# Nanobody substitutions against an SMI1/KNR4 family protein

The target was an SMI1/KNR4 family protein from Actinomycetes.

Target sequence: MDRLVDLDEAAALLLERVERWRSAGLEVGEMTWRDWKAKWPQPLETDRARVNDPDSLGVVISGSGEAELQVVLFRGGWADVDFFDGLDDLGVIPASDIASASGFAALMDQWVVRVFGSLGSVQ

Starting nanobody, numbered sequentially along the chain: QVQLVETGGGLVQPGGSLRLSCTASGFKVRRYSMNWVRQAPGKGLEWLSGIIAADGSTYYADSVKGRFTISRDNAKNTLYLQMNSLQPDDTAVYFCARGTIGSRGGHFYYWGQGTQVTVSS

Predicted starting complex, target first:
Amino acid sequence: MDRLVDLDEAAALLLERVERWRSAGLEVGEMTWRDWKAKWPQPLETDRARVNDPDSLGVVISGSGEAELQVVLFRGGWADVDFFDGLDDLGVIPASDIASASGFAALMDQWVVRVFGSLGSVQ
Amino acid sequence: QVQLVETGGGLVQPGGSLRLSCTASGFKVRRYSMNWVRQAPGKGLEWLSGIIAADGSTYYADSVKGRFTISRDNAKNTLYLQMNSLQPDDTAVYFCARGTIGSRGGHFYYWGQGTQVTVSS
């Protein structure tokens, strides 16, 4: 898997957003890492120091009414994005051609608004 | 608590069939994309099949297309894998996993303990 996206930079950019998301009423889970070389089945690691060669970075964000956004960024420049908006909209969001950590962080901001914006905006 | 429990594995002769079940608790399978993956002895994770939450569309790896069928029963909160024409190379531990379908990295948040399938004459 090519190393197109710096996963540590992406994690730092997500961390900058965590307090804003929590202040909006969202629950933000610990970031999860998978080691490319670790033997399957492996638990996802939440301690970055235990991951030697990460291939992916994940986060789960939860809102009221079972609303949820689950994102896994792969260093190869794509993300697996699943969501449920708490009402009747659910599915996957296509996410490819991610060229940088900052590009990923901007997409995360958009996805959070798409999934939680109607609930978080109503405050 | 989110749990996934796989059942239905066992020993089968080449050319035989098995049906795997994955019973979910703590969430509704209709709300999440679900996958079957396997790990053969000494090998990495192989994604086999997935079903998309929203419309129930199904997808298969080329290695199992035409032989394996994924399905779900939302009322029973259960995922299935029907496996036909089994060959020795299908010997593996099979896992169901919640997450985006086709994940090559295996970055799944929830999976079961797995069920062993052994294809041997």

All structures and binding outcomes described here were computed rather than measured.

## 1. Gly105 to His

Gly105, in the nanobody's CDR3 loop, only grazed target Arg34 and Phe74. With histidine there, predicted affinity rose sharply, and this mutant became the running best.

His105 lay against target Trp40 and made a backbone hydrogen bond to it. The nanobody also shifted, bringing its framework residues Val37 and Leu45 onto target Pro41, so the gain may reflect both the added ring and the new seating.

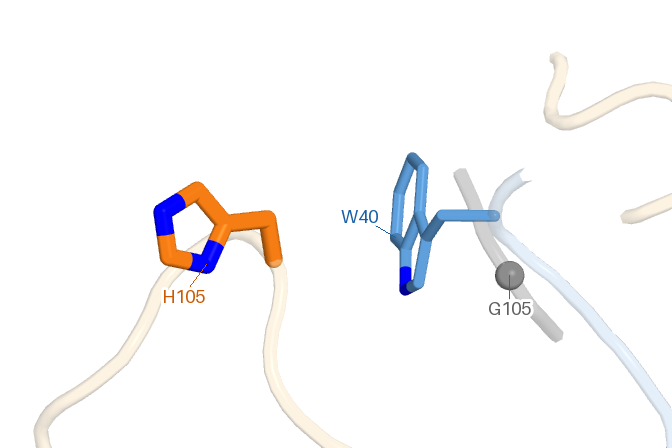
Gly105 to His near target Trp40, with the old binder overlaid on the new pose (old residue gray, new orange, target blue). Only one of the repeated predictions is pictured each time, with dashes for its possible hydrogen bonds; the text goes by what most predictions agree on, which may be fewer bonds.

## 2. Gly26 to Tyr and Phe108 to Ile

Gly26 in CDR1 brushed target Glu66, while Phe108 in CDR3 rested on target Trp40 and Pro41. The double mutant ranked lower than the running best.

Tyr26 added little, and Ile108 kept Trp40 but lost Pro41. A flat ring may cover that pair better, though neither substitution was tested alone.

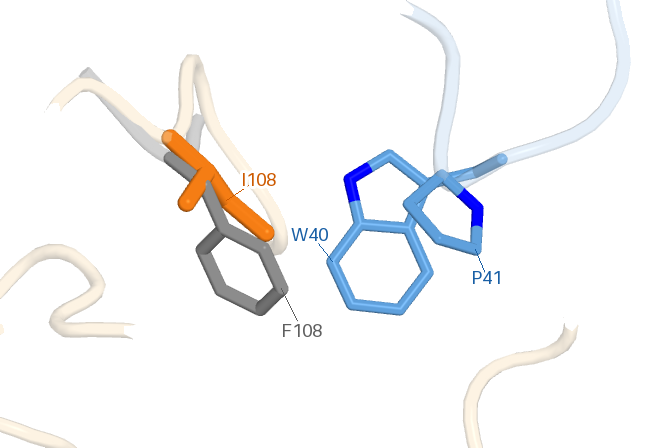
Phe108 to Ile beside target Trp40 and Pro41.

## 3. Ser33 to Asn

Ser33 in CDR1 had no consistent contact with the target. Replacing it with asparagine was expected to hurt.

Asn33 skimmed target Asp82, Gly91 and Val92, and the nanobody moved, losing framework contacts with target Pro41 and Gln42. In this setting, those losses may have outweighed the gains.

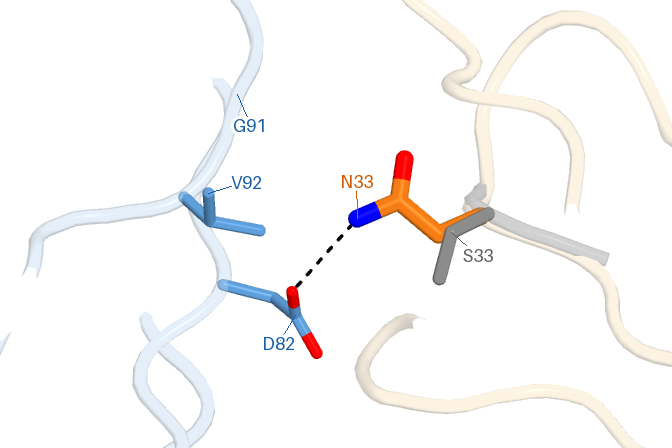
Ser33 to Asn near target Asp82, Gly91 and Val92, with the old binder overlaid on the new pose.

## 4. Arg31 to Lys

Arg31 in CDR1 formed a salt bridge with target Glu66 and lay against target Phe84 and Leu90. Predicted affinity fell with lysine.

Lys31 kept both hydrophobic contacts but lost the bridge. Positive charge alone was apparently insufficient without arginine's longer reach and broad, hydrogen-bonding tip.

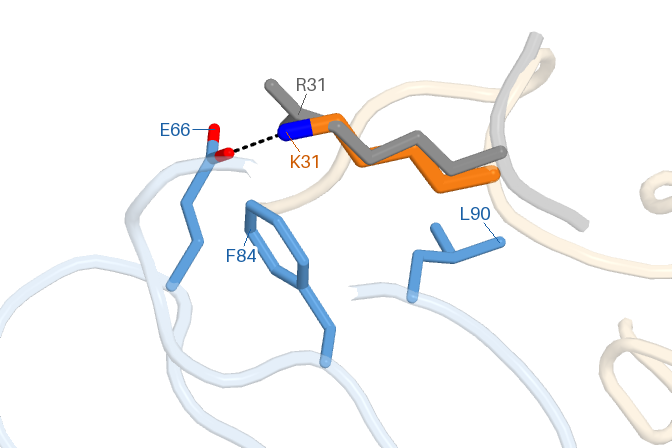
Arg31 to Lys with target Glu66, Phe84 and Leu90.

## 5. Arg31 to Ser and Ser103 to Pro

This mutant replaced both the arginine that bridged to target Glu66 and CDR3's Ser103, which had no stable partner. It ranked far lower.

No binding arrangement could be modelled reliably. Serine is probably too short for arginine's role, and proline may have constrained CDR3, but the effects could not be separated.

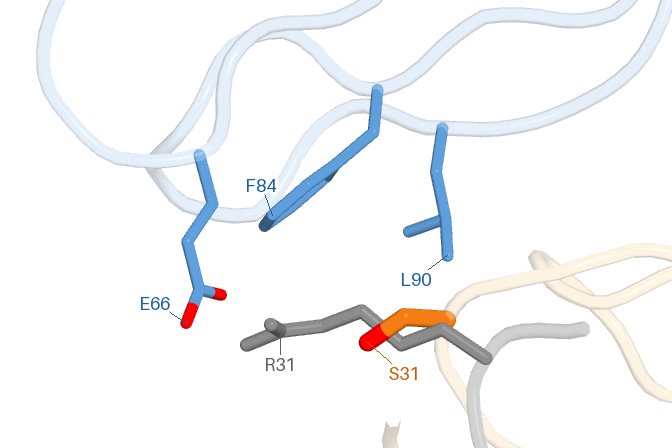
Arg31 to Ser with target Glu66, Phe84 and Leu90.

## 6. Tyr109 to Asp

Tyr109 in CDR3 nestled among target Thr32, Leu44, Val60, Gln70 and Val72 and hydrogen-bonded to the backbone of target Val71. Aspartate sent predicted affinity steeply down.

Asp109 retained only a faint contact with Leu44, and the pose changed. A short, charged side chain likely suits this partly hydrophobic patch poorly.

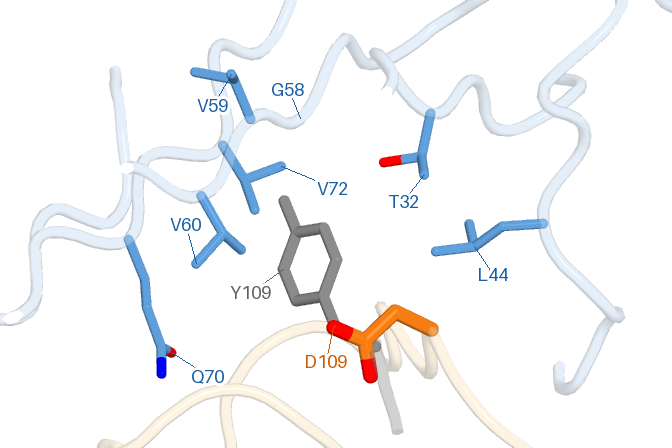
Tyr109 to Asp near target residues including Leu44, Val60 and Val72.

## 7. Arg31 to Val

Valine replaced the arginine that spanned target Glu66, Phe84 and Leu90. The mutant ranked below the running best.

Of the three, Val31 reached only Phe84, as might be expected of a short, uncharged side chain.

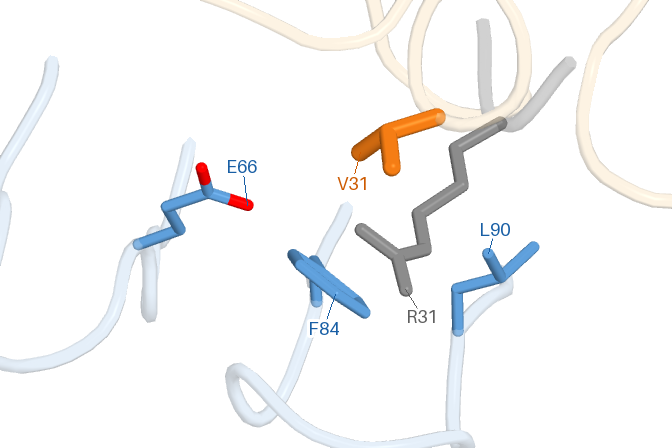
Arg31 to Val with target Glu66, Phe84 and Leu90.

## 8. Arg31 to Leu

Leucine put a larger hydrophobic group at the same salt-bridging position. It was expected to hurt binding.

Leu31 touched target Glu66 and Phe84 but had no charge to offer. The nanobody's Lys28 bridged to Glu66 instead, apparently without replacing everything arginine had supplied.

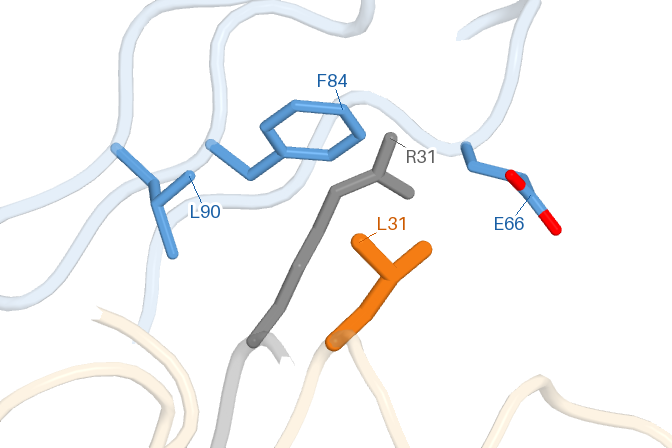
Arg31 to Leu with target Glu66, Phe84 and Leu90.

## 9. Tyr109 to Thr

Threonine kept a hydroxyl but removed the ring that covered target Leu44, Val60 and Val72. Predicted affinity fell sharply.

The complex had no dependable predicted arrangement. Since threonine is neutral, the result suggests that losing the ring was costly even without aspartate's charge.

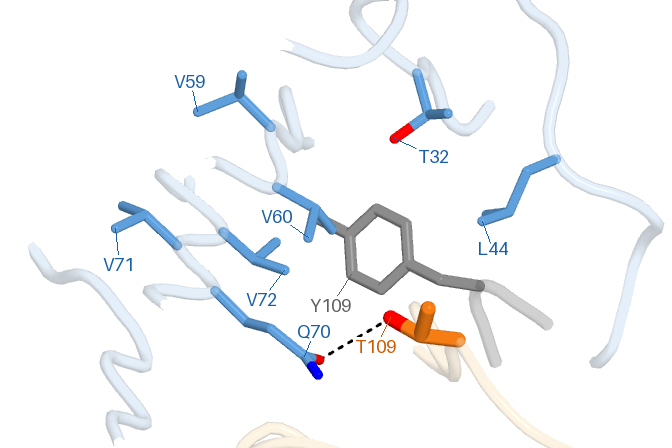
Tyr109 to Thr with target residues including Leu44, Val60 and Val71.

## 10. Phe108 to Asp and Tyr109 to Phe

These CDR3 neighbors covered separate target patches, Phe108 at Trp40 and Pro41, and Tyr109 around Val60. Together, the substitutions were expected to hurt badly.

Phe109 stayed well packed but lost the hydrogen bond to the target backbone, while Asp108 hardly reached target Trp40 and Leu44. Either the missing hydroxyl or the missing ring could have been responsible.

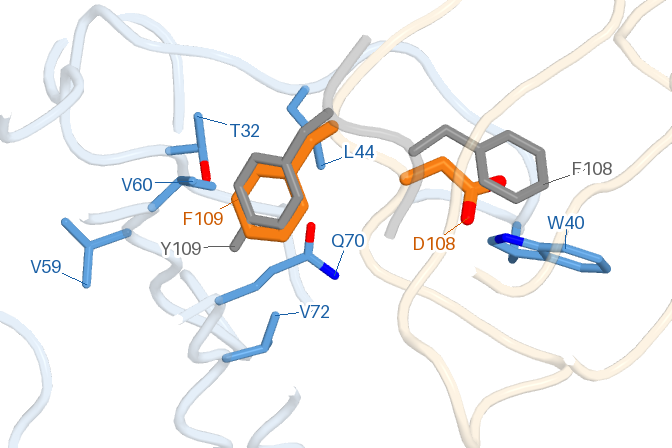
Phe108 to Asp and Tyr109 to Phe near target residues including Trp40, Leu44 and Val60.

## 11. Gly106 to Met and Tyr110 to Leu

In CDR3, Gly106 made a backbone hydrogen bond to target Trp40, and Tyr110 lightly touched target Val60 and Glu68. This mutant ranked far below the running best.

Met106 lost the hydrogen bond, Leu110 found no lasting contact, and the nanobody's Arg98 lost its salt bridge to target Glu68. Either substitution may have disturbed the loop.

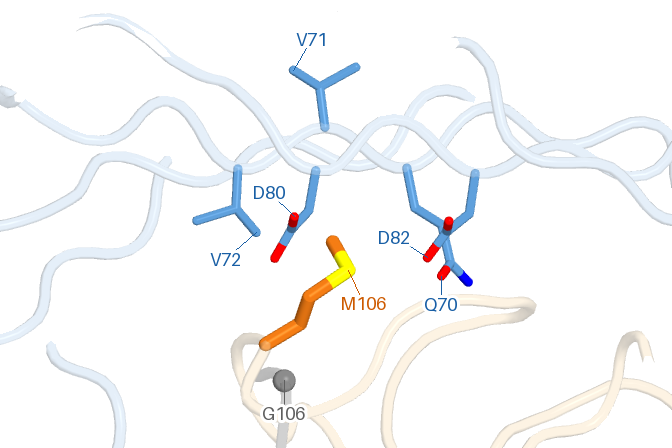
Gly106 to Met with target Gln70, Val71, Val72, Asp80 and Asp82.

## 12. Gly26 to Ser and Ile101 to Met

Gly26 sat at the fringe of target Glu66, whereas CDR3's Ile101 pressed against target Asp82, Phe83 and Leu90, with a backbone hydrogen bond to Asp82. Predicted affinity fell.

Ser26 made no regular contact, and Met101 merely brushed Asp82. Losing isoleucine's compact, branched fit is a plausible cause, although it was not isolated.

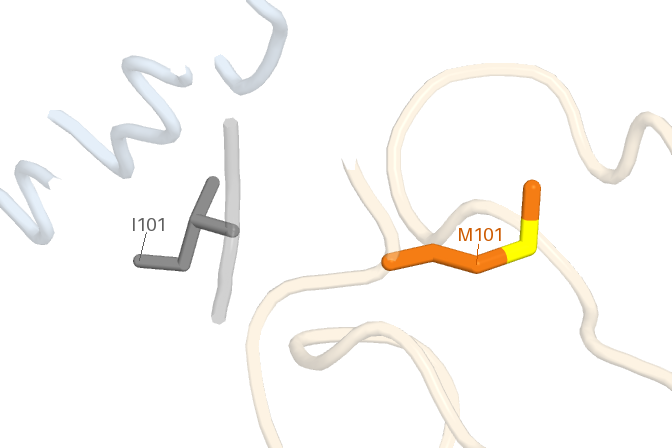
Ile101 to Met, with the old binder overlaid on the new pose.

## 13. Arg98 to Ser

Arg98, at the base of CDR3, paired with target Glu68 and hydrogen-bonded to target Gln70. The serine mutant ranked lower.

Ser98 kept neither interaction, probably because it is short and neutral, and the nanobody settled differently.

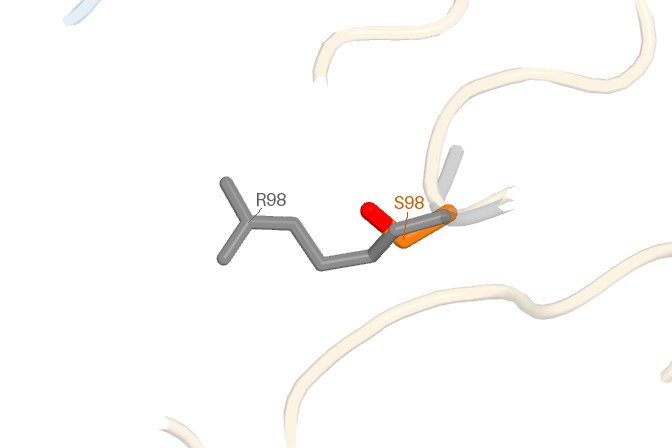
Arg98 to Ser, with the old binder overlaid on the new pose.

## 14. Arg31 to Glu

This substitution reversed the charge of the CDR1 residue paired with target Glu66. Predicted affinity dropped steeply.

No trustworthy pose emerged, but repulsion between the two glutamates is a reasonable inference.

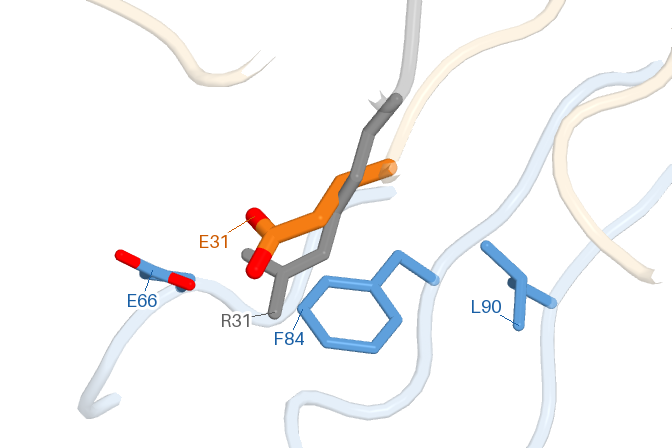
Arg31 to Glu with target Glu66, Phe84 and Leu90.

## 15. His105 to Gly and Tyr109 to Asp

His105, which lay on target Trp40, reverted to glycine, and aspartate replaced the tyrosine on the target's Val60 patch. The combination ranked lower.

In a shifted pose, Gly105 made a backbone hydrogen bond to target Arg34, while Asp109 only grazed target Leu44. The contacts did not explain why the fall was milder than with Asp109 alone.

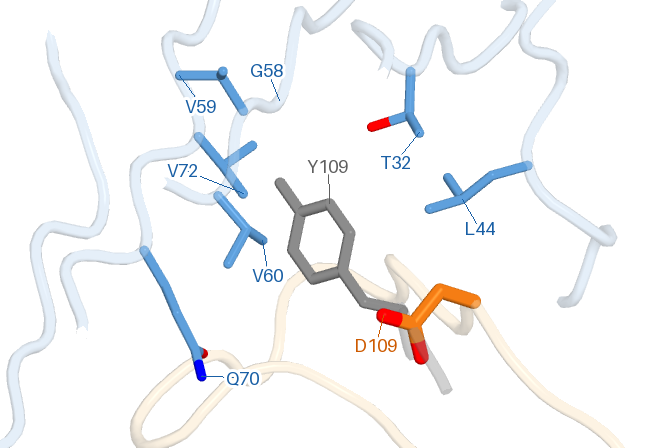
Tyr109 to Asp near target residues including Thr32, Leu44 and Val60.

## 16. Ser33 to Asn and Gly106 to Asn

Ser33 lacked a regular partner, and Gly106 held target Trp40 through a backbone hydrogen bond. With asparagine at both positions, predicted affinity rose greatly, making this mutant, which retained His105, the running best.

Asn106 kept the bond and added packing against Trp40, while Asn33 had no stable contact. The nanobody's His105 no longer packed against Trp40, its Ile101 gained target Phe84, and its Ser103 engaged target Asp80 and Asp82. Because Asn33 alone had ranked lower, the gain probably depended on Asn106, either by itself or in cooperation with Asn33.

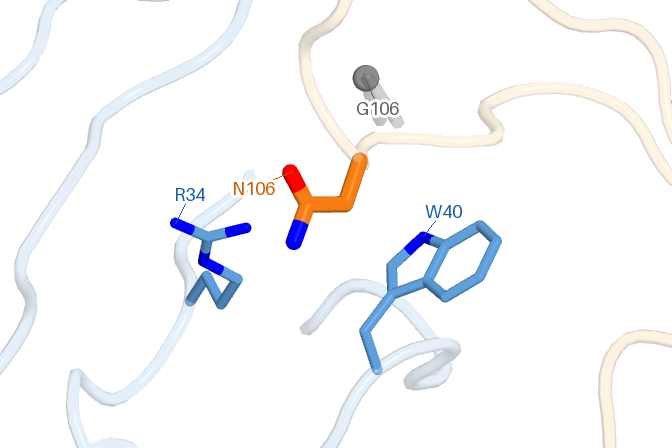
Gly106 to Asn beside target Arg34 and Trp40.

## 17. Ser103 to Tyr

Ser103 now sat against target Asp80 and made both side-chain and backbone hydrogen bonds to target Asp82. Tyrosine was expected to hurt considerably.

Tyr103 held none of these contacts, and the nanobody's Asn106 lost its packing against target Trp40. The ring was probably too bulky, and a new salt bridge from the nanobody's Arg104 to Asp80 did not compensate.

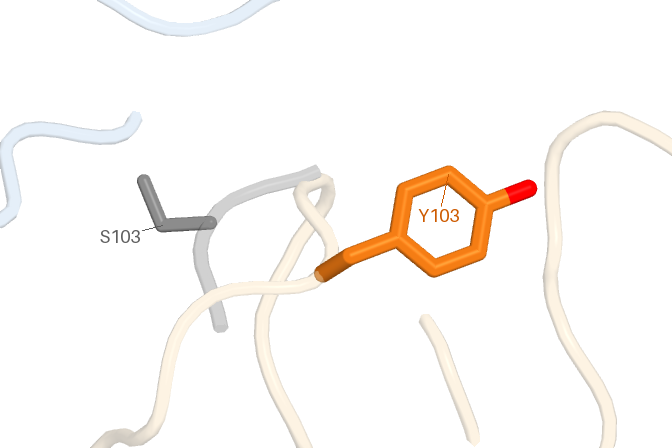
Ser103 to Tyr, with the old binder overlaid on the new pose.

## What this target wants from a binder

Mutant 16 was the overall best. Carrying Ser33 to Asn, Gly105 to His and Gly106 to Asn, it ranked far above the start and had a confidently predicted interface.

Final sequence: QVQLVETGGGLVQPGGSLRLSCTASGFKVRRYNMNWVRQAPGKGLEWLSGIIAADGSTYYADSVKGRFTISRDNAKNTLYLQMNSLQPDDTAVYFCARGTIGSRHNHFYYWGQGTQVTVSS

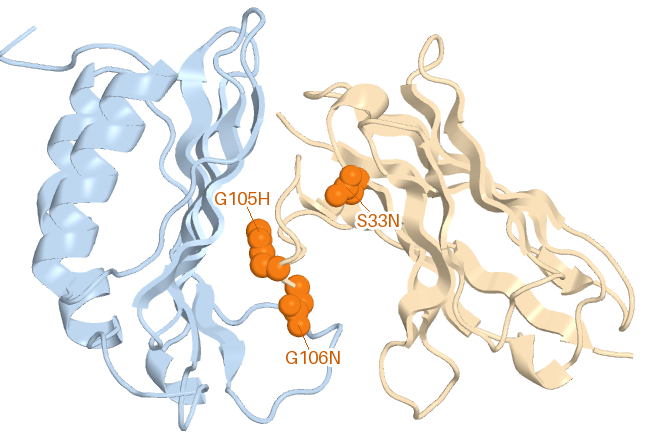
The final complex, with the target pale blue, the nanobody pale orange and side chains that differ from the start as orange spheres.

The predictions favored specific partners for the target's acidic residues. Nanobody Arg31 and Arg98 formed salt bridges with target Glu66 and Glu68, while the small Ser103 and the polar ring of His105 hydrogen-bonded to target Asp82 and Asp80, respectively.

They also favored covering three hydrophobic areas. Nanobody Tyr109 supplied a ring over target Leu44 and Val60, plus a hydrogen bond to the target backbone, at Val59 in the final model. The branched Ile101 met target Phe83, Phe84 and Leu90. Nanobody Asn106 and Phe108, with framework Val37, Leu45 and Trp47, surrounded the target's Trp40 and Pro41 loop.

The clearest things to avoid, by these predictions, were negative charge at nanobody position 31, small side chains at 109, serine at 98 and a bulky ring at 103. Even lysine did not stand in for Arg31. Keeping Ile101 and Phe108 also looked preferable, although that evidence came only from double mutants.